The target was a DUF4287 domain-containing protein from Chloroflexota.

Target sequence: MSTRSKGPRGFSEETVRGKTGKSSEEWYALLDAWDAPEKGHTATAKYLRDEHDVDSWWAQSVTVRYEYTRGLRQPPSETDG

Starting antibody Fv, with the heavy and light chains each numbered sequentially: VH: QVQLVQSGAEVKKPGSSVKVSCKASGGTFNNHAISWVRQAPGQGLEWMGWIFFVSGVTNYAQKFQGRVIITADESSNTAYMELNSLKSEDTAVYYCAKGVYEPDPDDPGVYKAAGMIWGQGTMVTVSS VL: DIVLTQTPLSLPVSLGDQASISCRSSQSLLNDDGNNVLHWYLQKPGQSPKLLIYKASNRFSGVPDRFSGSGSGTDFTLKISRVEAEDLGVYFCSQTYQPPPYTFGAGTKLELK

A model of the two together, with the target as the first chain:
């Protein structure tokens, strides 16, 4: 299993599940199945909020972490690549 | 720069199966969707399905549902497409294609999905 | 399924001509993030498709600036300002609107007169 960082800020999986109802891995598989990269950031956050009743702050957090995990968002020092 | 290298041409009989491989060279598939698209001789392109490499989540075109199996092997950095119950109509070049991300000019550090880059293709001929 | 209709199917040109290829979609390709998820590929004989334009108007890295894409919603255009010999081949539009399937236009063959 890869140990690479999943984003600039990590919460425990217990916290993520407690606040959102699912683990990060579960959310990411659901977003993959929905083809979130093609849908975009705004649609992804809205989908989590509206279709899965995720709190707005956590919907944004899950979206941003997903984007880092999938290479759709990178820290400024990696924009050279 | 990532290159997609596919397995060699195959000749198959009707009713058999084919499994085509697609390996990333000079990079990985890990964060990306991999599509399979075919092109019958002299015809257009037909999307068969995709897999998100890291999660293993698949989506198949309805036409191929039940006959196609798309898989990923992280240890070998290889995606596979298996097509079962082959018919003469399945004669085509089969391509793997990797989704790519391009920088968002308005938002540093953000990337957006952009088309696909394609492997060299694998000719599959189904004949009696 | 989303049908993409390309016109013309064959486009004879002389080198140096401007070329224009149309792709019409059976439904809007404008997604909720404000992107038209319509892409253009060139397939030269015996080769795999190569990405030219993504999301209607964005040139992919390494694509010459004589290629430009435009359009929104259902009507899209690829233009080549001055055709060179290396531009000959079949041009496909493609859409990635969700949910799948992804679909392609039938192709436009750019060929010498």
């Amino acid at each position: 299993m890869s140990t690479r960082s999943k984003g600039p800020r990590g919460f425990s999986e217990e916290t993520v599940r407690g606040k959102t109802g699912k683990s990060s891995e579960e959310w990411y598989a659901l977003l993959d199945a929905w083809d979130a990269p093609e849908k975009g950031h705004t649609a992804t956050a809205k989908y989590l909020r509206d279709e899965h009743d995720v709190d707005s702050w956590w919907a944004q957090s899950v979206t941003v972490r997903y984007e880092y995990t999938r290479g759709l968002r990178q820290p400024p020092s990696e924009t050279d690549g | 720069q990532v290159q997609l290298v596919q397995s060699g041409a195959e000749v198959k009989k009707p009713g058999s199966s084919v499994k085509v491989s697609c390996k990333a060279s000079g990079g990985t598939f890990n964060n990306h969707a991999i599509s399979w698209v075919r092109q019958a001789p002299g015809q257009g392109l037909e999307w068969m399905g995709w897999i998100f490499f890291v999660s293993g989540v698949t989506n198949y075109a309805q036409k191929f549902q039940g006959r196609v199996i798309i898989t990923a092997d992280e240890s070998s950095n290889t995606a596979y497409m298996e097509l079962n119950s082959l018919k003469s109509e399945d004669t085509a070049v089969y391509y793997c294609a990797k989704g790519v991300y391009e920088p968002d000019p308005d938002d540093p550090g953000v990337y957006k999905a952009a088309g696909m880059i394609w492997g060299q293709g694998t000719m599959v001929t189904v004949s009696s | 399924d989303i049908v993409l209709t390309q016109t013309p199917l064959s486009l004879p040109v002389s080198l140096g001509d401007q070329a224009s290829i149309s792709c019409r979609s059976s439904q809007s390709l404008l997604n909720d993030d404000g992107n038209n998820v319509l892409h253009w590929y060139l397939q030269k004989p015996g080769q795999s498709p190569k990405l030219l334009i993504y999301k209607a108007s964005n040139r992919f890295s390494g694509v010459p600036d004589r290629f430009s894409g435009s359009g929104s919603g259902t009507d899209f255009t690829l233009k080549i300002s001055r055709v060179e010999a290396e531009d000959l081949g079949v041009y496909f539009c493609s859409q990635t609107y969700q949910p799948p399937p992804y679909t392609f236009g039938a192709g436009t063959k750019l060929e010498l007169k």

Every structure and change in binding described here came from a computer model's assessment of predicted interfaces, and none was measured.

The first candidate put arginine in place of heavy Gly99 and asparagine in place of heavy Tyr101, both in CDR-H3. Predicted engagement of the target intensified. Gly99 had made no steady contact, whereas the positively charged arginine formed salt bridges with the target's Asp35 and Glu38 and packed against Glu38. Asn101 traded the tyrosine's packing on target Pro37 and Leu72 for hydrogen bonds to the backbone of Arg70 and Gly71. Either change could have helped, and the pair became the baseline.

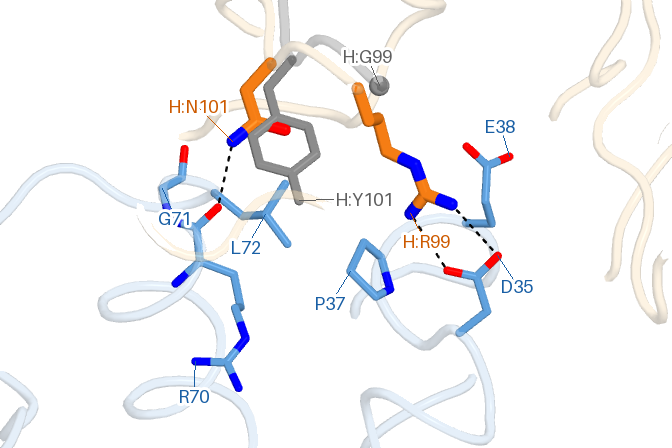
Arginine at heavy 99 and asparagine at heavy 101 near target Asp35, Glu38, Arg70 and Gly71, with old side chains gray, new ones orange and target residues blue. Here and below, any dashes link polar atoms that lie close in one sampled model; the text goes by what most predictions agree on, which may be fewer bonds.

With valine in place of heavy Glu102 in CDR-H3, the next candidate showed essentially unchanged binding in the model. Neither residue touched the target steadily, which probably explains why removing a charge mattered so little. Elsewhere, heavy Ser55 stopped packing on target Ala29 and light Gln98 on target Lys39, at no apparent cost. The baseline kept its glutamate.

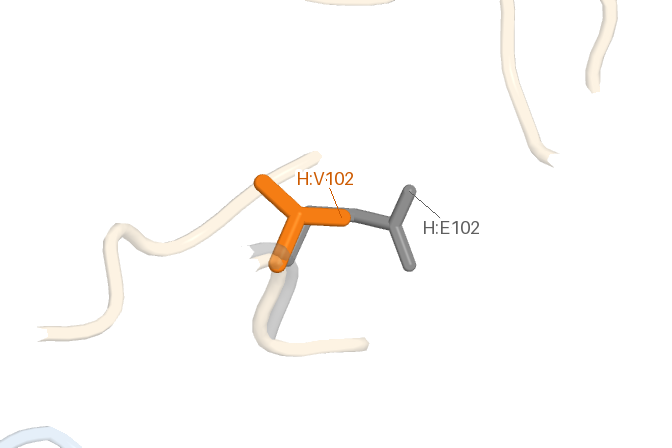
Valine in place of heavy Glu102, with no target residue close enough to be drawn.

Leucine in place of heavy Phe52 in CDR-H2 came together with tyrosine in place of light Thr96 in CDR-L3. This mutant was expected to bind far less avidly than the baseline. Phe52 had rested against the target's Asp32 and Pro37, and Thr96 had hydrogen-bonded to its Glu38. The model found no reliable arrangement for the new complex, so neither the loss of the flat ring nor the added bulk at light 96 could be singled out. Both were dropped.

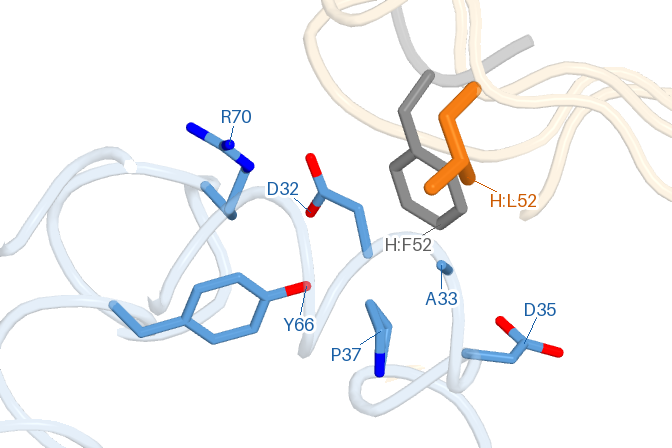
Leucine in place of heavy Phe52, with target Asp32, Asp35 and Pro37.

Arginine in place of heavy Ser55 in CDR-H2, paired with phenylalanine in place of light Tyr102 in CDR-L3, was a large predicted loss for binding. Ser55 had touched target Ala29 and hydrogen-bonded to Asp32, while Tyr102 had hydrogen-bonded to target Asp35. Again the complex could not be modelled with confidence. Both replacements removed a hydroxyl, a good partner for a carboxylate, and arginine may also have been too long for the site. Neither was kept.

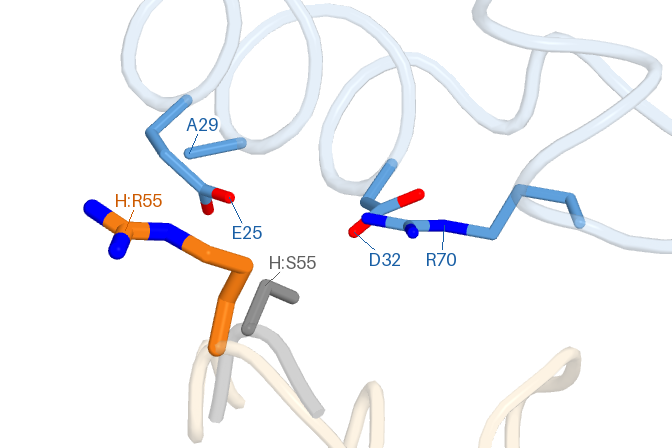
Arginine in place of heavy Ser55, with target Glu25, Ala29, Asp32 and Arg70.

When tyrosine stood in place of light Val37 in CDR-L1, modelled engagement waned. The valine had only grazed target Glu38, and the larger ring packed against it. Heavy Ala113 also reached Glu38, and light Gln98 gained a hydrogen bond to the backbone of target Trp34. However, heavy Asn101 lost both of its bonds to the target backbone, and heavy Ser55 left target Ala29. Filling one gap seemed to have shifted the fit elsewhere, and valine stayed.

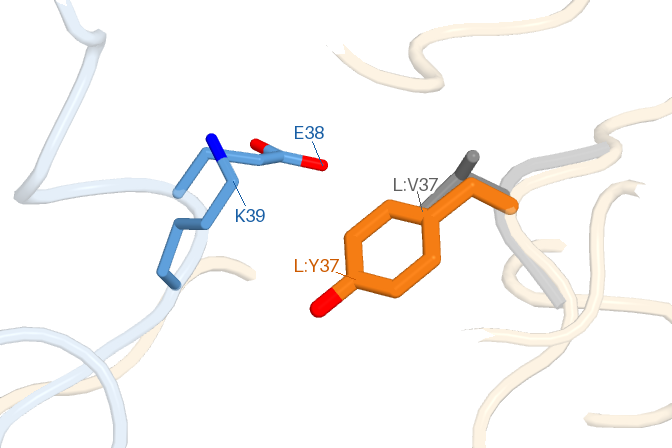
Tyrosine in place of light Val37 beside target Glu38 and Lys39, with the old binder laid onto the new pose.

A candidate with serine in place of heavy Tyr111 in CDR-H3 and tyrosine in place of light Asp33 in CDR-L1 showed reduced predicted binding. Ser111 preserved the packing and the backbone-to-backbone hydrogen bond with target Leu72, but no longer lay against Gln74. Tyr33 kept the aspartate's contact with target Lys39 while exchanging Gly40 for Ala43. Heavy Ala113 gained a backbone bond with target Pro37, but light Asn31 and Thr96 lost their bonds to target Glu38, and heavy Asn101 its bond to target Arg70. With losses on both chains, the cause remained unclear, and the pair was discarded.

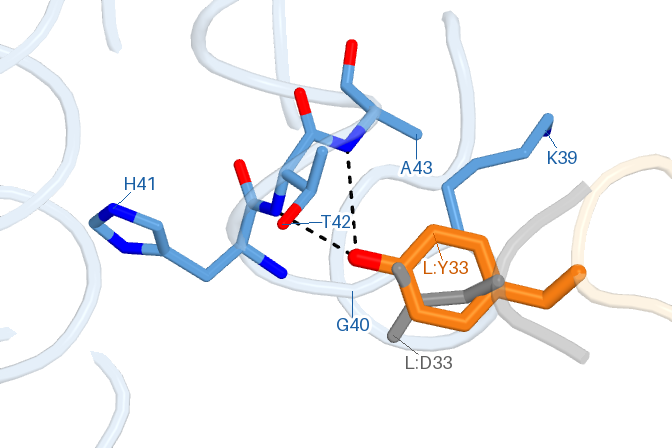
Tyrosine in place of light Asp33, facing target Lys39 through Ala43.

The mutant with glycine in place of heavy Val110 in CDR-H3 was expected to bind less avidly than the baseline. Both residues merely brushed the target's Leu72 and Arg73, so direct contacts explained little. Glycine frees the backbone and may have let the loop rearrange: heavy Asp107 gained a salt bridge with target Arg73 but also approached the like-charged Glu67. Heavy Asn101 lost its bond to target Arg70 as well. Valine was retained.

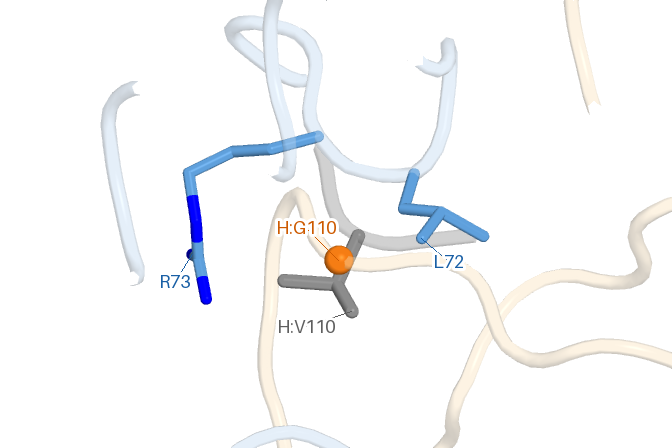
Glycine in place of heavy Val110, near target Leu72 and Arg73.

Glutamate in place of light Asn31 in CDR-L1 was a loss for computed binding. The asparagine had hydrogen-bonded to the backbone of target Glu38, while the glutamate made only slight contact with Lys39. An amide can donate a hydrogen bond and a carboxylate cannot, which offers a likely reason. Heavy Lys112 and Ala113 found new contacts, but heavy Asn101 let go of target Arg70 and light Asp33 of target Gly40. The baseline stood.

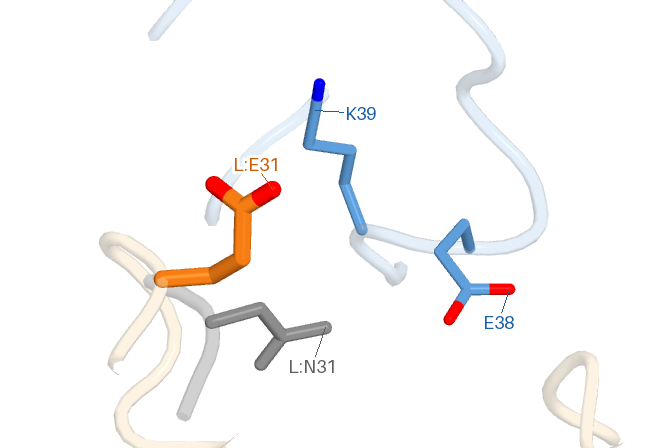
Glutamate in place of light Asn31, beside target Glu38 and Lys39.

With tyrosine in place of heavy Phe52, predicted engagement grew stronger. The ring still packed on the target's Asp32 and Pro37, and the residue now also packed against Asp35 and hydrogen-bonded to it. Tyrosine differs from phenylalanine by a single hydroxyl, so it appeared to supply a partner for the aspartate while preserving the existing fit. This candidate became the baseline.

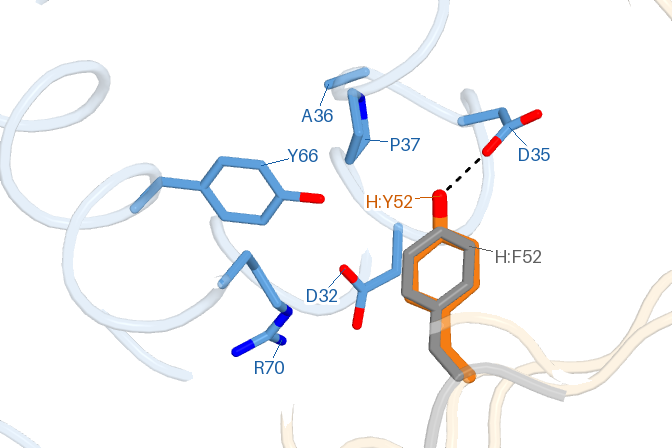
Tyrosine in place of heavy Phe52, with target Asp32, Asp35 and Pro37.

Glutamine in place of heavy Asn31 in CDR-H1 and tyrosine in place of heavy Ala113 in CDR-H3 together gave reduced binding in the model. Asn31 had packed on target Arg70, but the longer glutamine only skimmed Thr69 and Arg70. At heavy 113, the alanine's contact with target Pro37 gave way to one with Glu38. Larger side chains had evidently not made a closer fit, though their separate effects were unknown. Neither was carried forward.

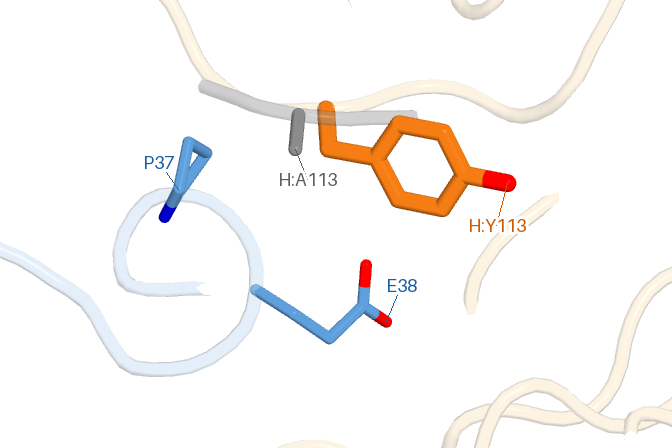
Tyrosine in place of heavy Ala113, near target Pro37 and Glu38.

Leucine in place of heavy Tyr111 gave a mutant predicted to bind less avidly than the baseline. The tyrosine had packed on the target's Leu72 and Gln74, with a backbone bond to the former and a hydrogen bond to the latter. Leucine held on to Leu72 and touched Gly71, but lost Gln74 entirely. Light Asp33 gained a bond to the backbone of target His41, which apparently could not make up for the shorter reach. Tyrosine stayed.

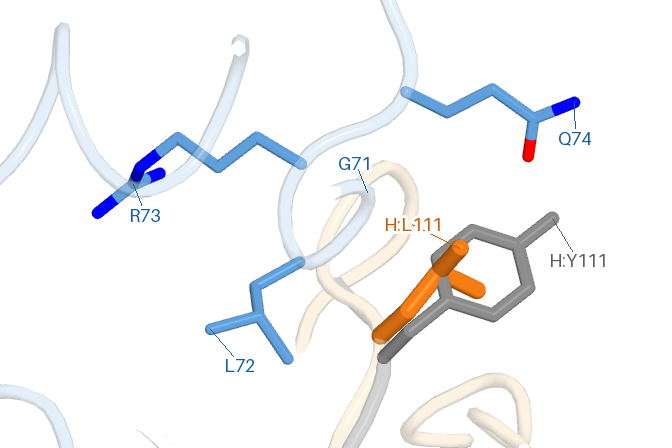
Leucine in place of heavy Tyr111, along target Gly71 through Gln74.

Methionine in place of heavy Tyr52 was a large loss for predicted binding. It packed only on target Asp32, giving up the contacts with Asp35 and Pro37 and the hydrogen bond to Asp35. A flexible hydrophobic chain seemed a poor substitute for a broad, rigid ring, and it was not adopted.

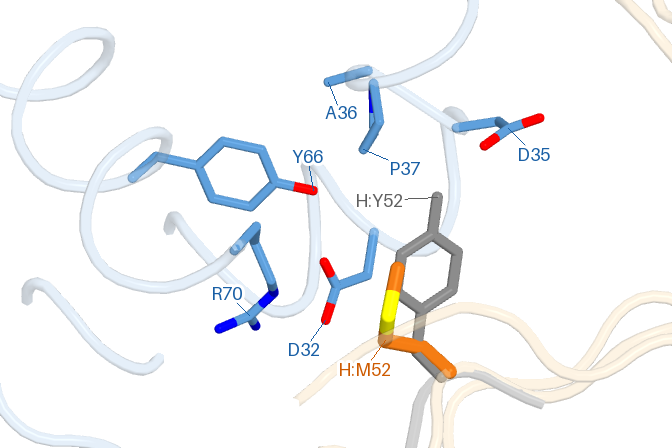
Methionine in place of heavy Tyr52, with target Asp32, Asp35 and Pro37.

With isoleucine in place of heavy Tyr52, modelled engagement waned sharply. This branched side chain also reached target Asp32 alone. Both aromatic residues tried here had touched target Pro37, while methionine and isoleucine had not, suggesting that the site needed a ring against the proline. That reading also fitted the earlier paired candidate containing leucine. The baseline kept Tyr52.

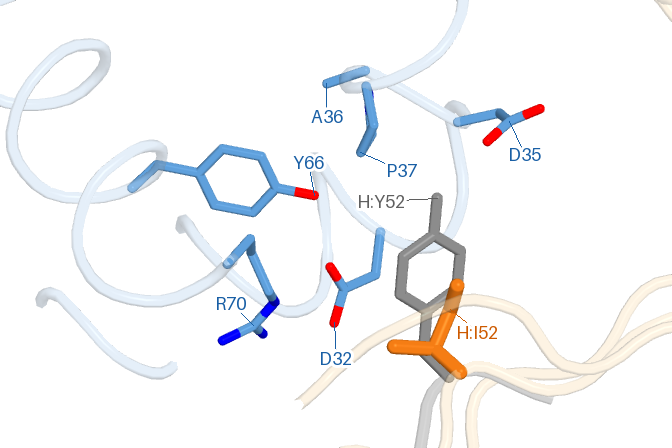
Isoleucine in place of heavy Tyr52, with target Asp32, Asp35 and Pro37.

The candidate with phenylalanine in place of heavy Tyr111 showed about the same predicted binding as the baseline. It lost the hydrogen bond to target Gln74 but kept the packing on Leu72 and Gln74 and the backbone bond with Leu72. Light Asp33 again bonded to the backbone of target His41. The comparison with leucine suggested that a ring spanning both residues mattered more than the hydroxyl. With no clear gain, tyrosine remained.

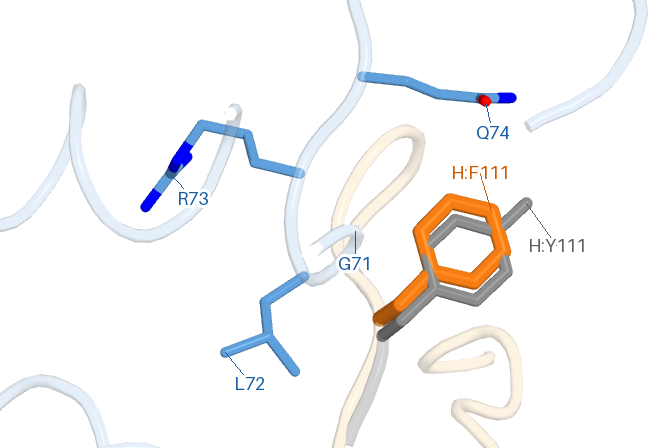
Phenylalanine in place of heavy Tyr111, along target Gly71 through Gln74.

Threonine in place of heavy Asn101, combined with valine in place of heavy Tyr111, was expected to bind less avidly than the baseline. Thr101 lost the hydrogen bonds to the backbone of target Arg70 and Gly71 and hardly reached Gly71 or Leu72. Val111 kept its hold on target Leu72 but not Gln74. Heavy Arg99 gained packing on target Pro37, and heavy Val110 on target Arg73. Either shortened side chain could have caused the decline, and both were set aside.

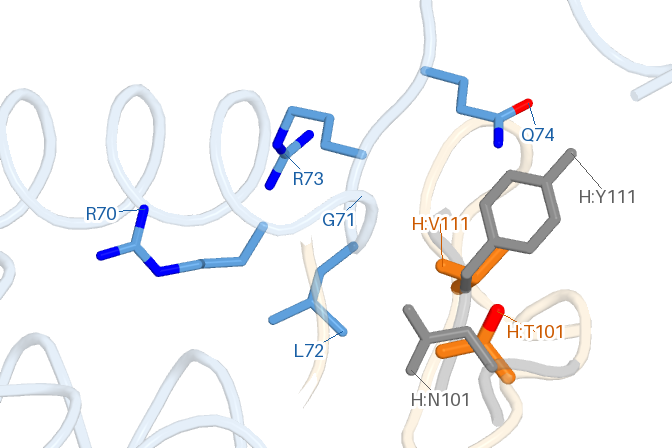
Threonine at heavy 101 and valine at heavy 111, beside target Arg70 through Gln74.

Glycine in place of light Pro99 in CDR-L3 was a predicted gain for binding. The proline had made no steady contact, and glycine only brushed the target's Asp35, Glu38 and Lys39, so the effect was probably indirect. Removing a rigid proline may have let the loops settle differently. Heavy Arg99 now packed on target Pro37, light Asp32 packed on target Thr42, and light Asp33 bonded to the backbone of target His41. In exchange, light Gln98 lost its packing and hydrogen bond with target Asp35, and heavy Tyr52 lost its packing there while keeping its bond. This became the baseline.

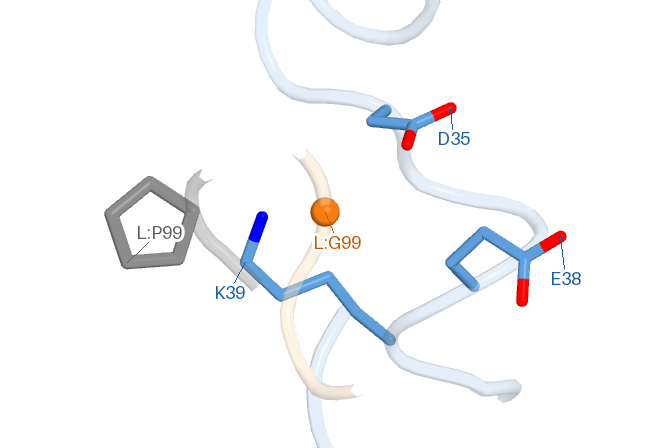
Glycine in place of light Pro99 near target Asp35, Glu38 and Lys39, with the old binder laid onto the new pose.

With isoleucine in place of heavy Asn101 and threonine in place of heavy Tyr111, computed engagement weakened. Ile101, whose side chain cannot hydrogen-bond, lost the links to target Arg70 and Gly71 and made only glancing contact with Gly71 and Leu72. Thr111 bonded to the backbone of target Gly71 and touched Gln74, but lost Leu72. Heavy Asn31 and His32 gained bonds to target Asp32 and Arg70 respectively, while heavy Ser55 and Val57 left target Ala29. The two effects could not be separated, and neither replacement was kept.

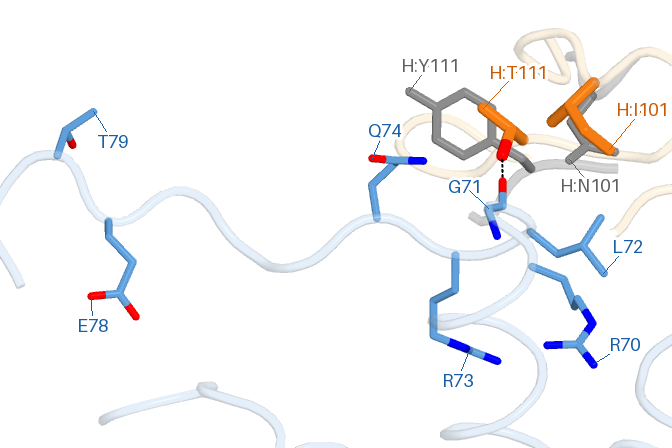
Isoleucine at heavy 101 and threonine at heavy 111, beside target Arg70 through Gln74.

The best design therefore carried heavy Tyr52, Arg99 and Asn101 together with light Gly99. It was predicted to bind far better than the starting antibody, with a confidently modelled interface.

Final sequence: VH: QVQLVQSGAEVKKPGSSVKVSCKASGGTFNNHAISWVRQAPGQGLEWMGWIYFVSGVTNYAQKFQGRVIITADESSNTAYMELNSLKSEDTAVYYCAKRVNEPDPDDPGVYKAAGMIWGQGTMVTVSS VL: DIVLTQTPLSLPVSLGDQASISCRSSQSLLNDDGNNVLHWYLQKPGQSPKLLIYKASNRFSGVPDRFSGSGSGTDFTLKISRVEAEDLGVYFCSQTYQGPPYTFGAGTKLELK

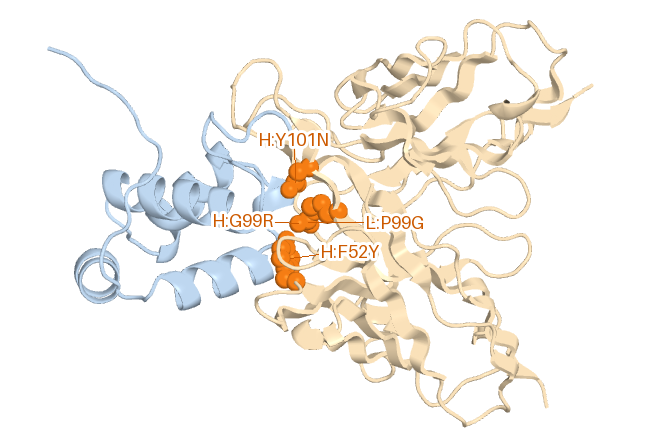
The whole final complex, with the target pale blue, the binder pale orange and side chains that differ from the start as orange spheres.

Overall, the predictions favored surrounding the target's acidic residues with positive charge and hydrogen-bond donors. Heavy Arg99 bridged target Asp35 and Glu38, heavy Tyr52 and light Tyr102 bonded to Asp35, light Thr96 to Glu38, and heavy Ser55 to Asp32. Heavy Trp50 and Val57 added packing around target Ala33. Along the target's Arg70 to Gln74 stretch, backbone bonds came from heavy Asn101, Gly109 and Tyr111, while light Asp33 held the backbone of target His41 and Thr42. Arg99 and Asn101 were supported only as a pair.

The clearest preferences were for aromatic rings: tyrosine at heavy 52, against target Pro37 and within reach of Asp35, and tyrosine or phenylalanine at heavy 111, across target Leu72 and Gln74. The predictions argued against non-aromatic residues at either position, glutamate at light 31 and extra bulk at light 37. Flexibility depended on location, with glycine favored at light 99 but disfavored at heavy 110.